Scientist: The target is a bacterial MerR family transcriptional regulator: MHTQHFIPVDEFCASHSIEMTFISALQETGLIDMTTIKETGCIPANQLPQLEKIVRFHYELDINLEGIETIMHLLQQIYDLQADMMALKNRLRLYEDQEG

The starting minibinder is: PGPFVIMLANLKADLHAEKMANKGEIAAILAGGGKSANDKAEISIRKQMITNIEKQMALLVKYLAILRKAPRIERAKESKRRGLPNQ

Folding the sequences together gives this model.
């Protein structure tokens, strides 16, 4: 509660030159969570890194929303696999140290 | 191809090299007998790493396919708009 900050979505869009219609589409597809605080639409600050990636995909790489949805899903699956890989590498060290 | 595509292609190439290295280590262990409890445990972990790598590479193939199919007409329109504020 004390550690969670919210950013008004209209301020974020103005600061990054982002169209509100794009943000509305992101909310509608579930790629971002918006909440209403004092009648103002807000985005949790912990979602900013993900939102900034989505903005780059759309505005810098010309990827449409459908492609972004798929990419974000694929990225999450890759991140999960990389975490599993790190655990496997740590377990492997027990046997490499014995040999080495 | 943009720098994001190059980064993903490099990651895929690195994963492939790591897969081949793990296959090589399994082969070396088996050539030395491969029967100790430690040998079997190491082989099992390396097989799990290979499966994980294959899953990552398959996802990267799908990811790269999306990036290569991005509409050029949409890119041209957006570059024109972005060009105005990027001066």
């Amino acid at each position: 509660m004390h550690t969670q900050h919210f950013i008004p979505v209209d301020e974020f869009c103005a600061s990054h030159s982002i169209e509100m219609t794009f943000i509305s589409a992101l909310q509608e597809t579930g790629l971002i969570d918006m909440t209403t605080i004092k009648e103002t639409g807000c985005i949790p600050a912990n979602q900013l890194p993900q939102l900034e990636k989505i903005v780059r995909f759309h505005y810098e790489l010309d990827i449409n929303l459908e492609g972004i949805e798929t990419i974000m899903h694929l990225l999450q699956q890759i991140y999960d696999l990389q975490a599993d890989m790190m655990a496997l590498k740590n377990r492997l060290r027990l046997y490499e140290d014995q040999e080495g | 191809p943009g720098p994001f595509v190059i980064m993903l292609a490099n990651l895929k190439a690195d994963l492939h090299a790591e897969k081949m290295a793990n296959k090589g280590e399994i082969a070396a262990i088996l050539a030395g007998g491969g029967k100790s409890a430690n040998d079997k445990a190491e082989i099992s972990i390396r097989k799990q790493m290979i499966t994980n790598i294959e899953k990552q590479m398959a996802l990267l193939v799908k990811y790269l396919a999306i990036l290569r199919k991005a509409p050029r007409i949409e890119r041209a329109k957006e570059s024109k708009r972005r060009g105005l504020p990027n001066q």

Colleague: All the structures and binding effects we discuss are inferred by computation, not observed.

Scientist: What happens to binding in the binder's L59I/E78L mutant?

Colleague: It likely stays put, so the start remains the running best. Isoleucine at 59, on the binder's second helix, keeps leucine's contacts with target Q77 and I78 and adds L74, a conservative hydrophobic swap. Binder position 78 has no lasting contact either way.

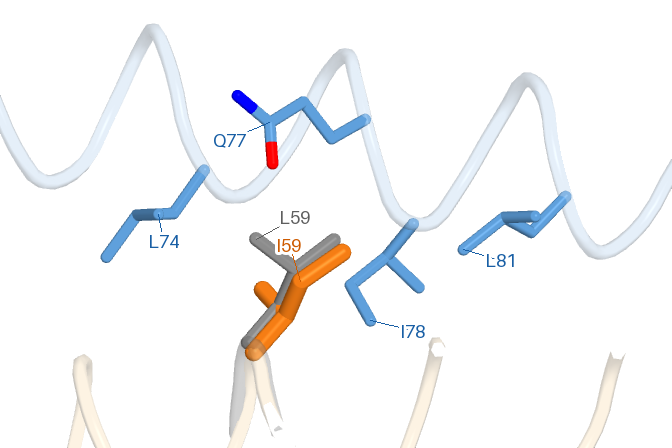
L59I beside target L74, Q77, I78 and L81, with the old side chain gray, the new one orange and target residues blue. Dashes in these pictures mark polar contacts in a single prediction; the text follows the consensus of the predictions, so the two can differ.

Scientist: Tell me plainly whether A41W/R82M helps or harms.

Colleague: Neither, by prediction. Tryptophan rests on target Y95 as alanine does, and binder 82 stays out of the interface. Binder N38 gains a hydrogen bond to target E99, perhaps offset by lost packing around target L92 and Y95.

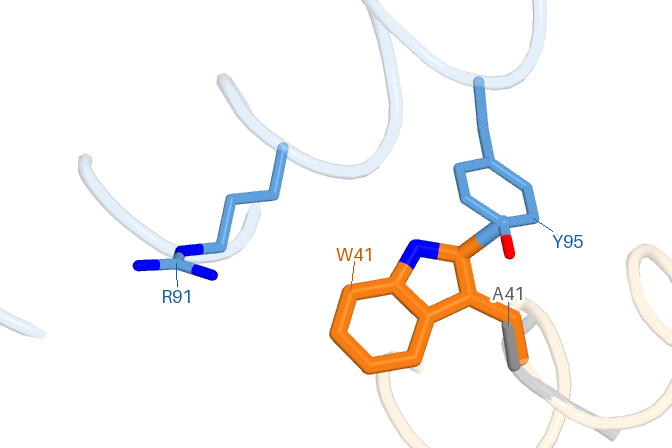
A41W beside target R91 and Y95.

Scientist: Does R46L/E78D make this a better binder?

Colleague: No, predicted binding is about the same. Leucine keeps arginine's contact with target L92 but loses the salt bridge to E96, suggesting that bridge is dispensable. Binder 78 again finds no partner.

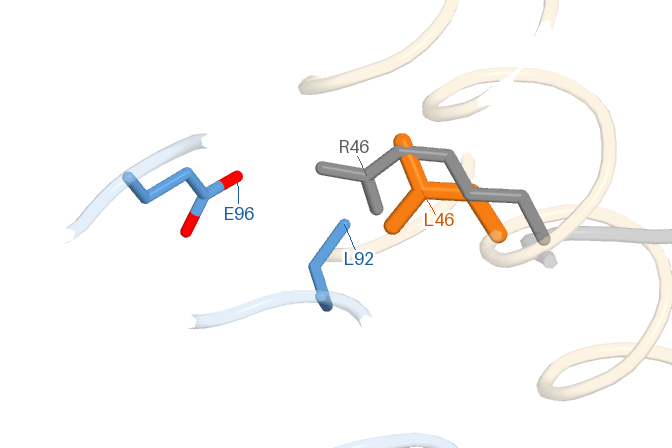
R46L beside target L92 and E96.

Scientist: What happens with E42N/R82N?

Colleague: Binding likely holds level. The shorter asparagine at 42 lets go of target Y95 but still lies against L92, while binder 82 remains unengaged.

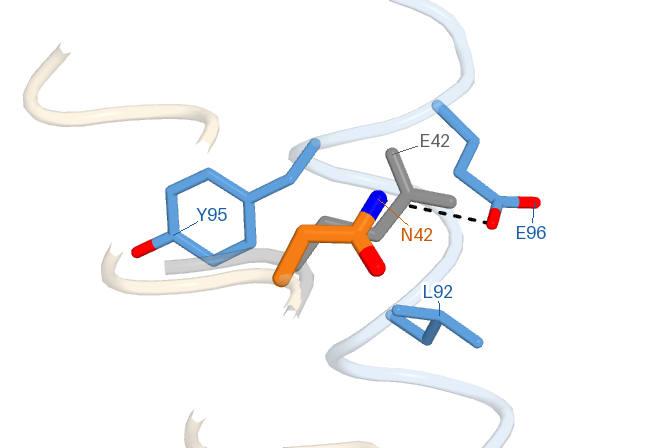
E42N beside target L92, Y95 and E96.

Scientist: Does I45Q/L59F help or harm?

Colleague: It harms predicted binding. Binder I45 sits among target L88, R91, L92 and Y95. Glutamine hydrogen-bonds to the L88 backbone but loses Y95, while phenylalanine at 59 adds target L74 and L81. A polar amide in a largely greasy patch may be the cost, though this pair alone cannot assign blame.

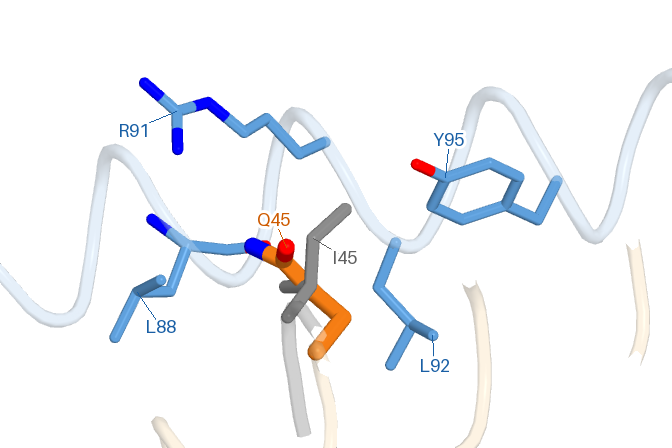
I45Q beside target L88, R91, L92 and Y95.

Scientist: Is E42D/N52S a better binder?

Colleague: No, it is modelled as a worse one. Binder N52 hydrogen-bonds to the backbone of target L81 and nestles against L81 and M85. Serine loses the bond and only grazes both. Aspartate at 42 loses target Y95 and scarcely reaches L92. Both replacements may simply be too short.

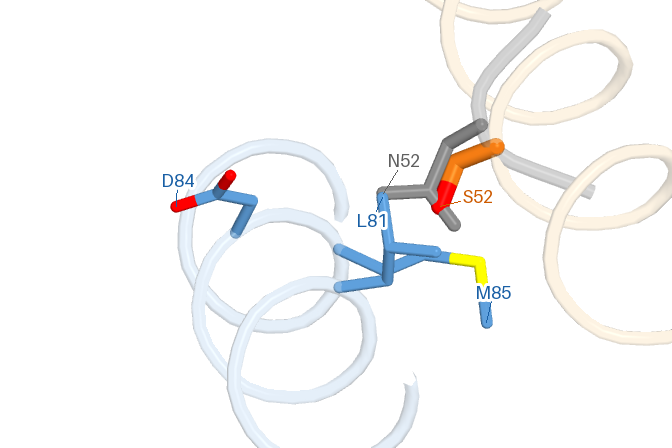
N52S beside target L81, D84 and M85.

Scientist: What does G2H/Y63L do to binding?

Colleague: It likely goes up, and this mutant becomes the running best. In the binder's opening loop, histidine replaces a glycine with no stable contact, hydrogen-bonding to target E60 and leaning on L61. Leucine at 63 keeps tyrosine's contacts with target I71 and L75 and adds L74, plausibly suiting that aliphatic surface. Binder F4 and L67 also gain packing, though binder K62 loses its contact. Neither mutation can take the credit alone.

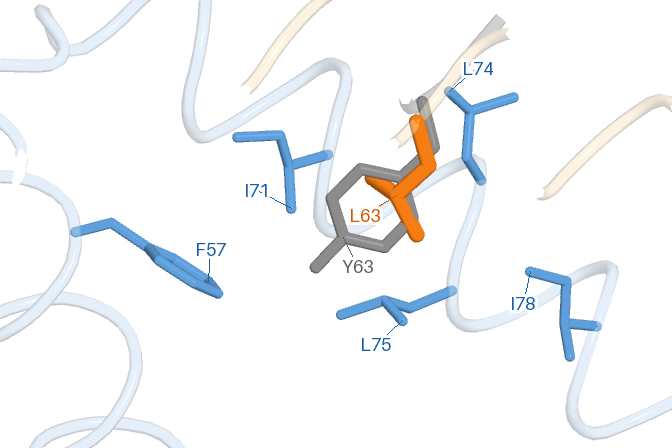
Y63L beside target F57, I71, L74, L75 and I78.

Scientist: On that background, does L59F alone help or harm?

Colleague: Neither, in the model. The ring extends beyond target Q77 and I78 to L74 and L81 with no evident benefit. That points toward I45Q as the earlier liability, although the background differs.

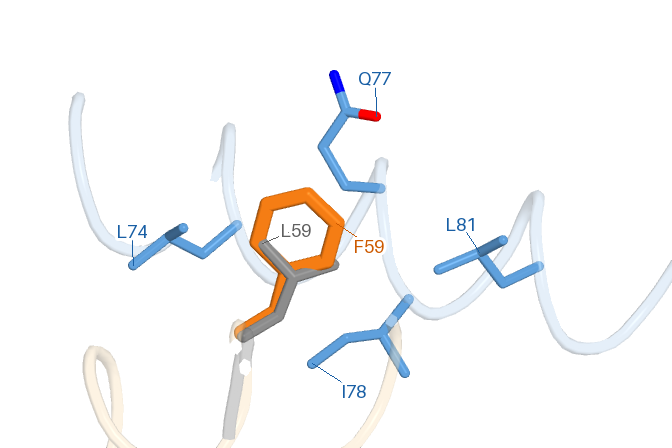
L59F beside target L74, Q77, I78 and L81.

Scientist: Does Q56R improve the binder?

Colleague: No, expected binding hardly changes. Glutamine touches target L81, and the longer arginine also reaches I78, Q82 and M85. Binder L67 and A70 lose their packing, which may cancel any gain.

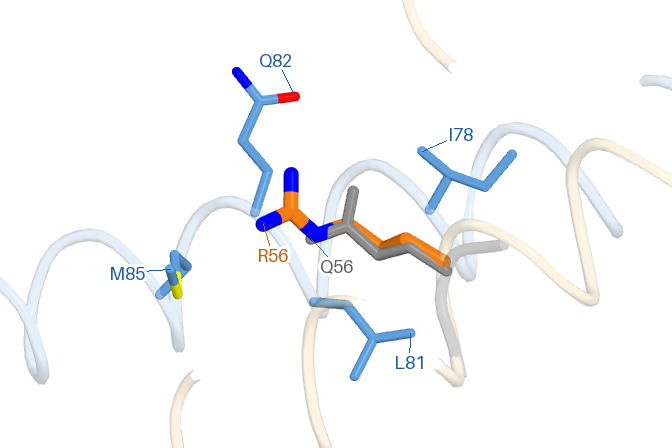
Q56R beside target I78, L81, Q82 and M85.

Scientist: What happens to binding with N52H/L63K?

Colleague: It likely falls sharply. Histidine trades the hydrogen bond to target L81's backbone for one to D84. Lysine loses target L74 and brings a charge near hydrophobic I71 and L75, where shedding water would be costly. Either change, or both, could be responsible.

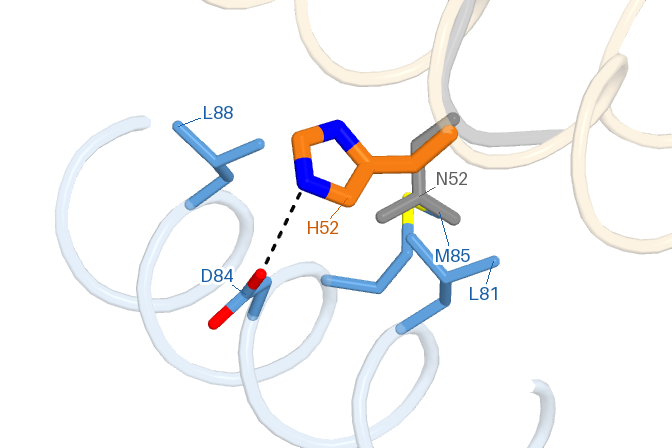
N52H beside target L81, D84, M85 and L88.

Scientist: Is E18L/L59F a help or a harm?

Colleague: Neither, as computed. Leucine at 18, on the binder's first helix, gives up the salt bridge to target K89 and merely brushes it. Phenylalanine again adds target L74 and L81.

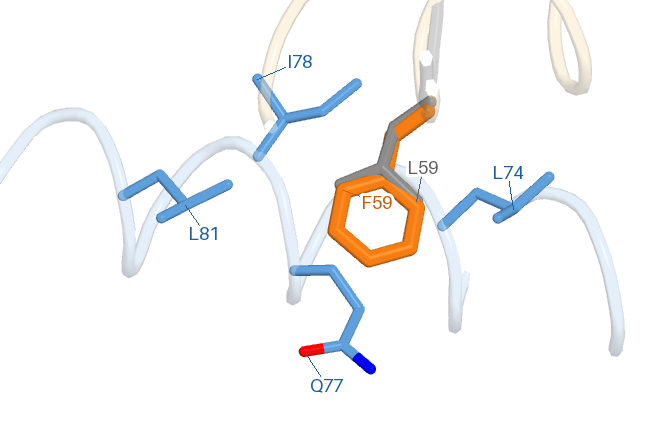
L59F beside target L74, Q77, I78 and L81.

Scientist: Does E18R/R72N make a better binder?

Colleague: No, it is predicted to be much the same. Arginine at 18 replaces the salt bridge with a like charge near target K89. Asparagine at 72 loses a hydrogen bond to target L61's backbone and a contact with D62. Both look unfavorable, so the contacts don't explain the tie.

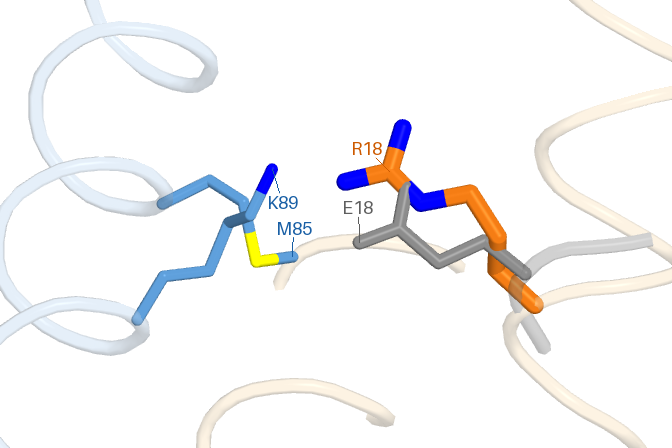
E18R beside target M85 and K89.

Scientist: How does binding respond to A41S/R75V?

Colleague: It likely stays where it is. Serine keeps alanine's contact with target Y95, while valine abandons a salt bridge to target D62. Water may screen that pair enough that it contributes little.

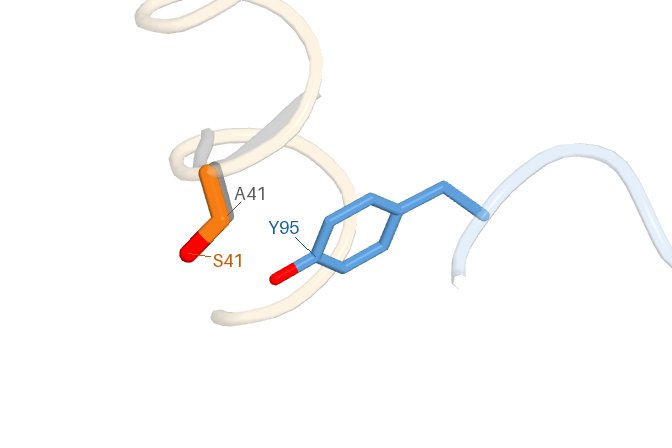
A41S beside target Y95.

Scientist: Tell me whether I45V/R72E helps or harms.

Colleague: Neither, the prediction says. Valine loses target R91 and Y95 but keeps L88 and L92, and glutamate at 72 drops target L61 and D62. Since valine and glutamine both lose Y95, staying nonpolar seems more important at binder 45 than reach.

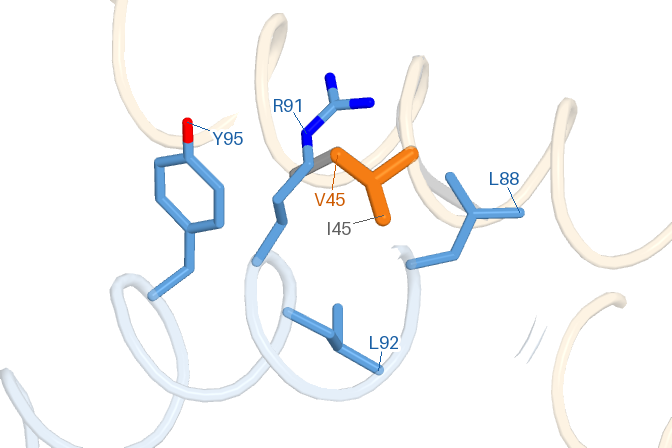
I45V beside target L88, R91, L92 and Y95.

Scientist: Does P71D make it a better binder?

Colleague: Yes, it is predicted to, and it joins G2H/Y63L in the running best. Proline's backbone hydrogen-bonds to that of target N64, whereas aspartate only skims target L61, so the local contacts don't explain the gain. Removing proline from the second helix may let the binder settle differently: its F4 leaves target L75 and gains K53 and R56.

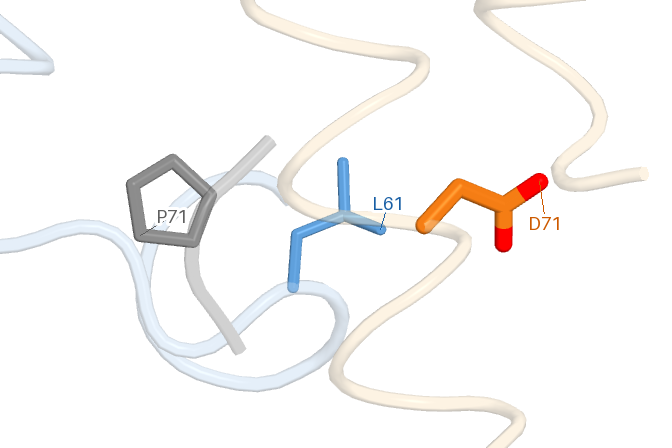
P71D beside target L61, with the old binder laid onto the new pose.

Scientist: What happens when E18A/R46L is added?

Colleague: Binding is likely unchanged. The salt bridges to target K89 and E96 both disappear, while leucine at 46 preserves the packing against target L92. Again, those charge pairs appear optional.

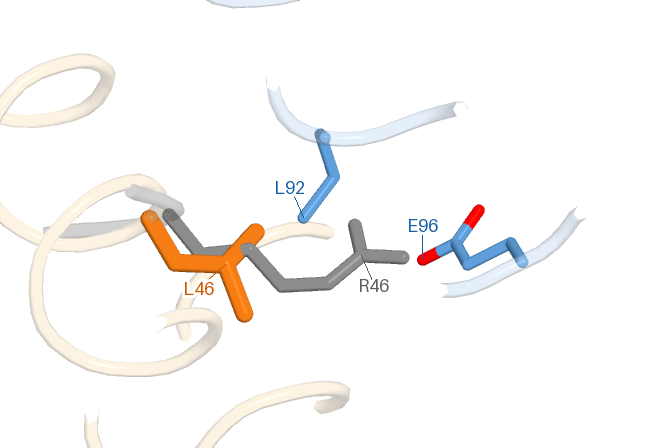
R46L beside target L92 and E96.

Scientist: Does L11M/E42Q help or harm?

Colleague: Neither, going by the model. On the first helix, either residue at 11 makes only glancing contact with target Q82. Glutamine at 42 keeps target L92 and removes a like charge near E96, with no apparent reward.

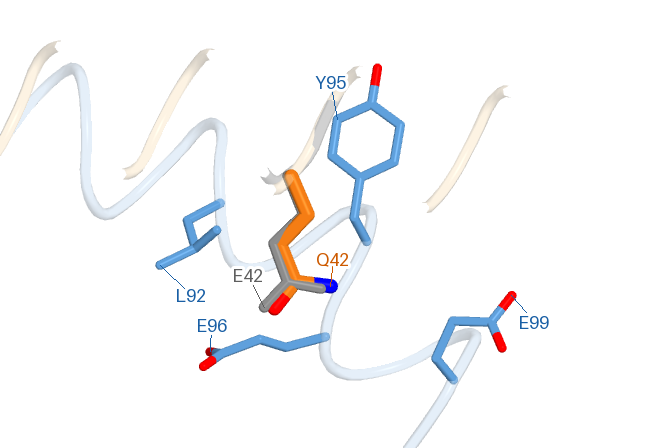
E42Q beside target L92, Y95, E96 and E99.

Scientist: Which design ranks best overall?

Colleague: G2H/Y63L/P71D, which has a confidently modelled interface and is predicted to bind far better than the start: PHPFVIMLANLKADLHAEKMANKGEIAAILAGGGKSANDKAEISIRKQMITNIEKQMALLVKLLAILRKADRIERAKESKRRGLPNQ

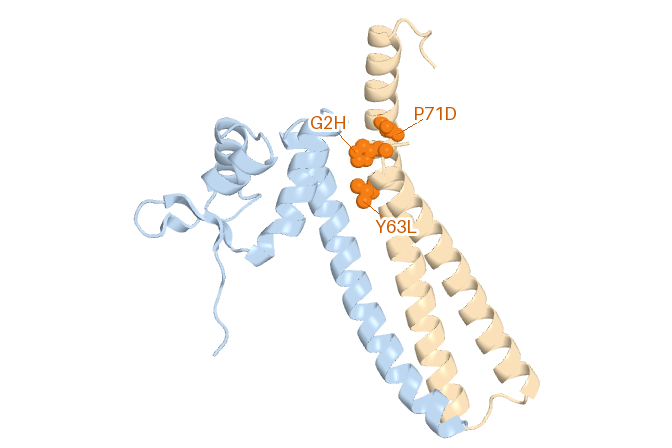
The whole final complex, with the target pale blue, the binder pale orange and side chains that differ from the start as orange spheres.

Scientist: So what does this target want from a binder?

Colleague: The predictions favor a helix covering the target's hydrophobic stripe from I71 to Y95, using binder I45, M49, L59, L60, L63 and L67. They favor a nonpolar side chain at 45 and accept leucine, isoleucine or phenylalanine at 59. Asparagine at 52, with its hydrogen bond to the target's backbone, looks worth keeping. Histidine at 2 and leucine at 63 are favored as a pair, and aspartate over proline at 71, with binder F4 against target K53, R56 and F57.

The salt bridges from binder 18, 46 and 75 seem expendable, and extra bulk at 41, 56 or 59 brings no predicted gain. The predictions argue against glutamine at 45, serine or histidine at 52, lysine at 63 and possibly aspartate at 42, though each of those warnings comes from a double mutant.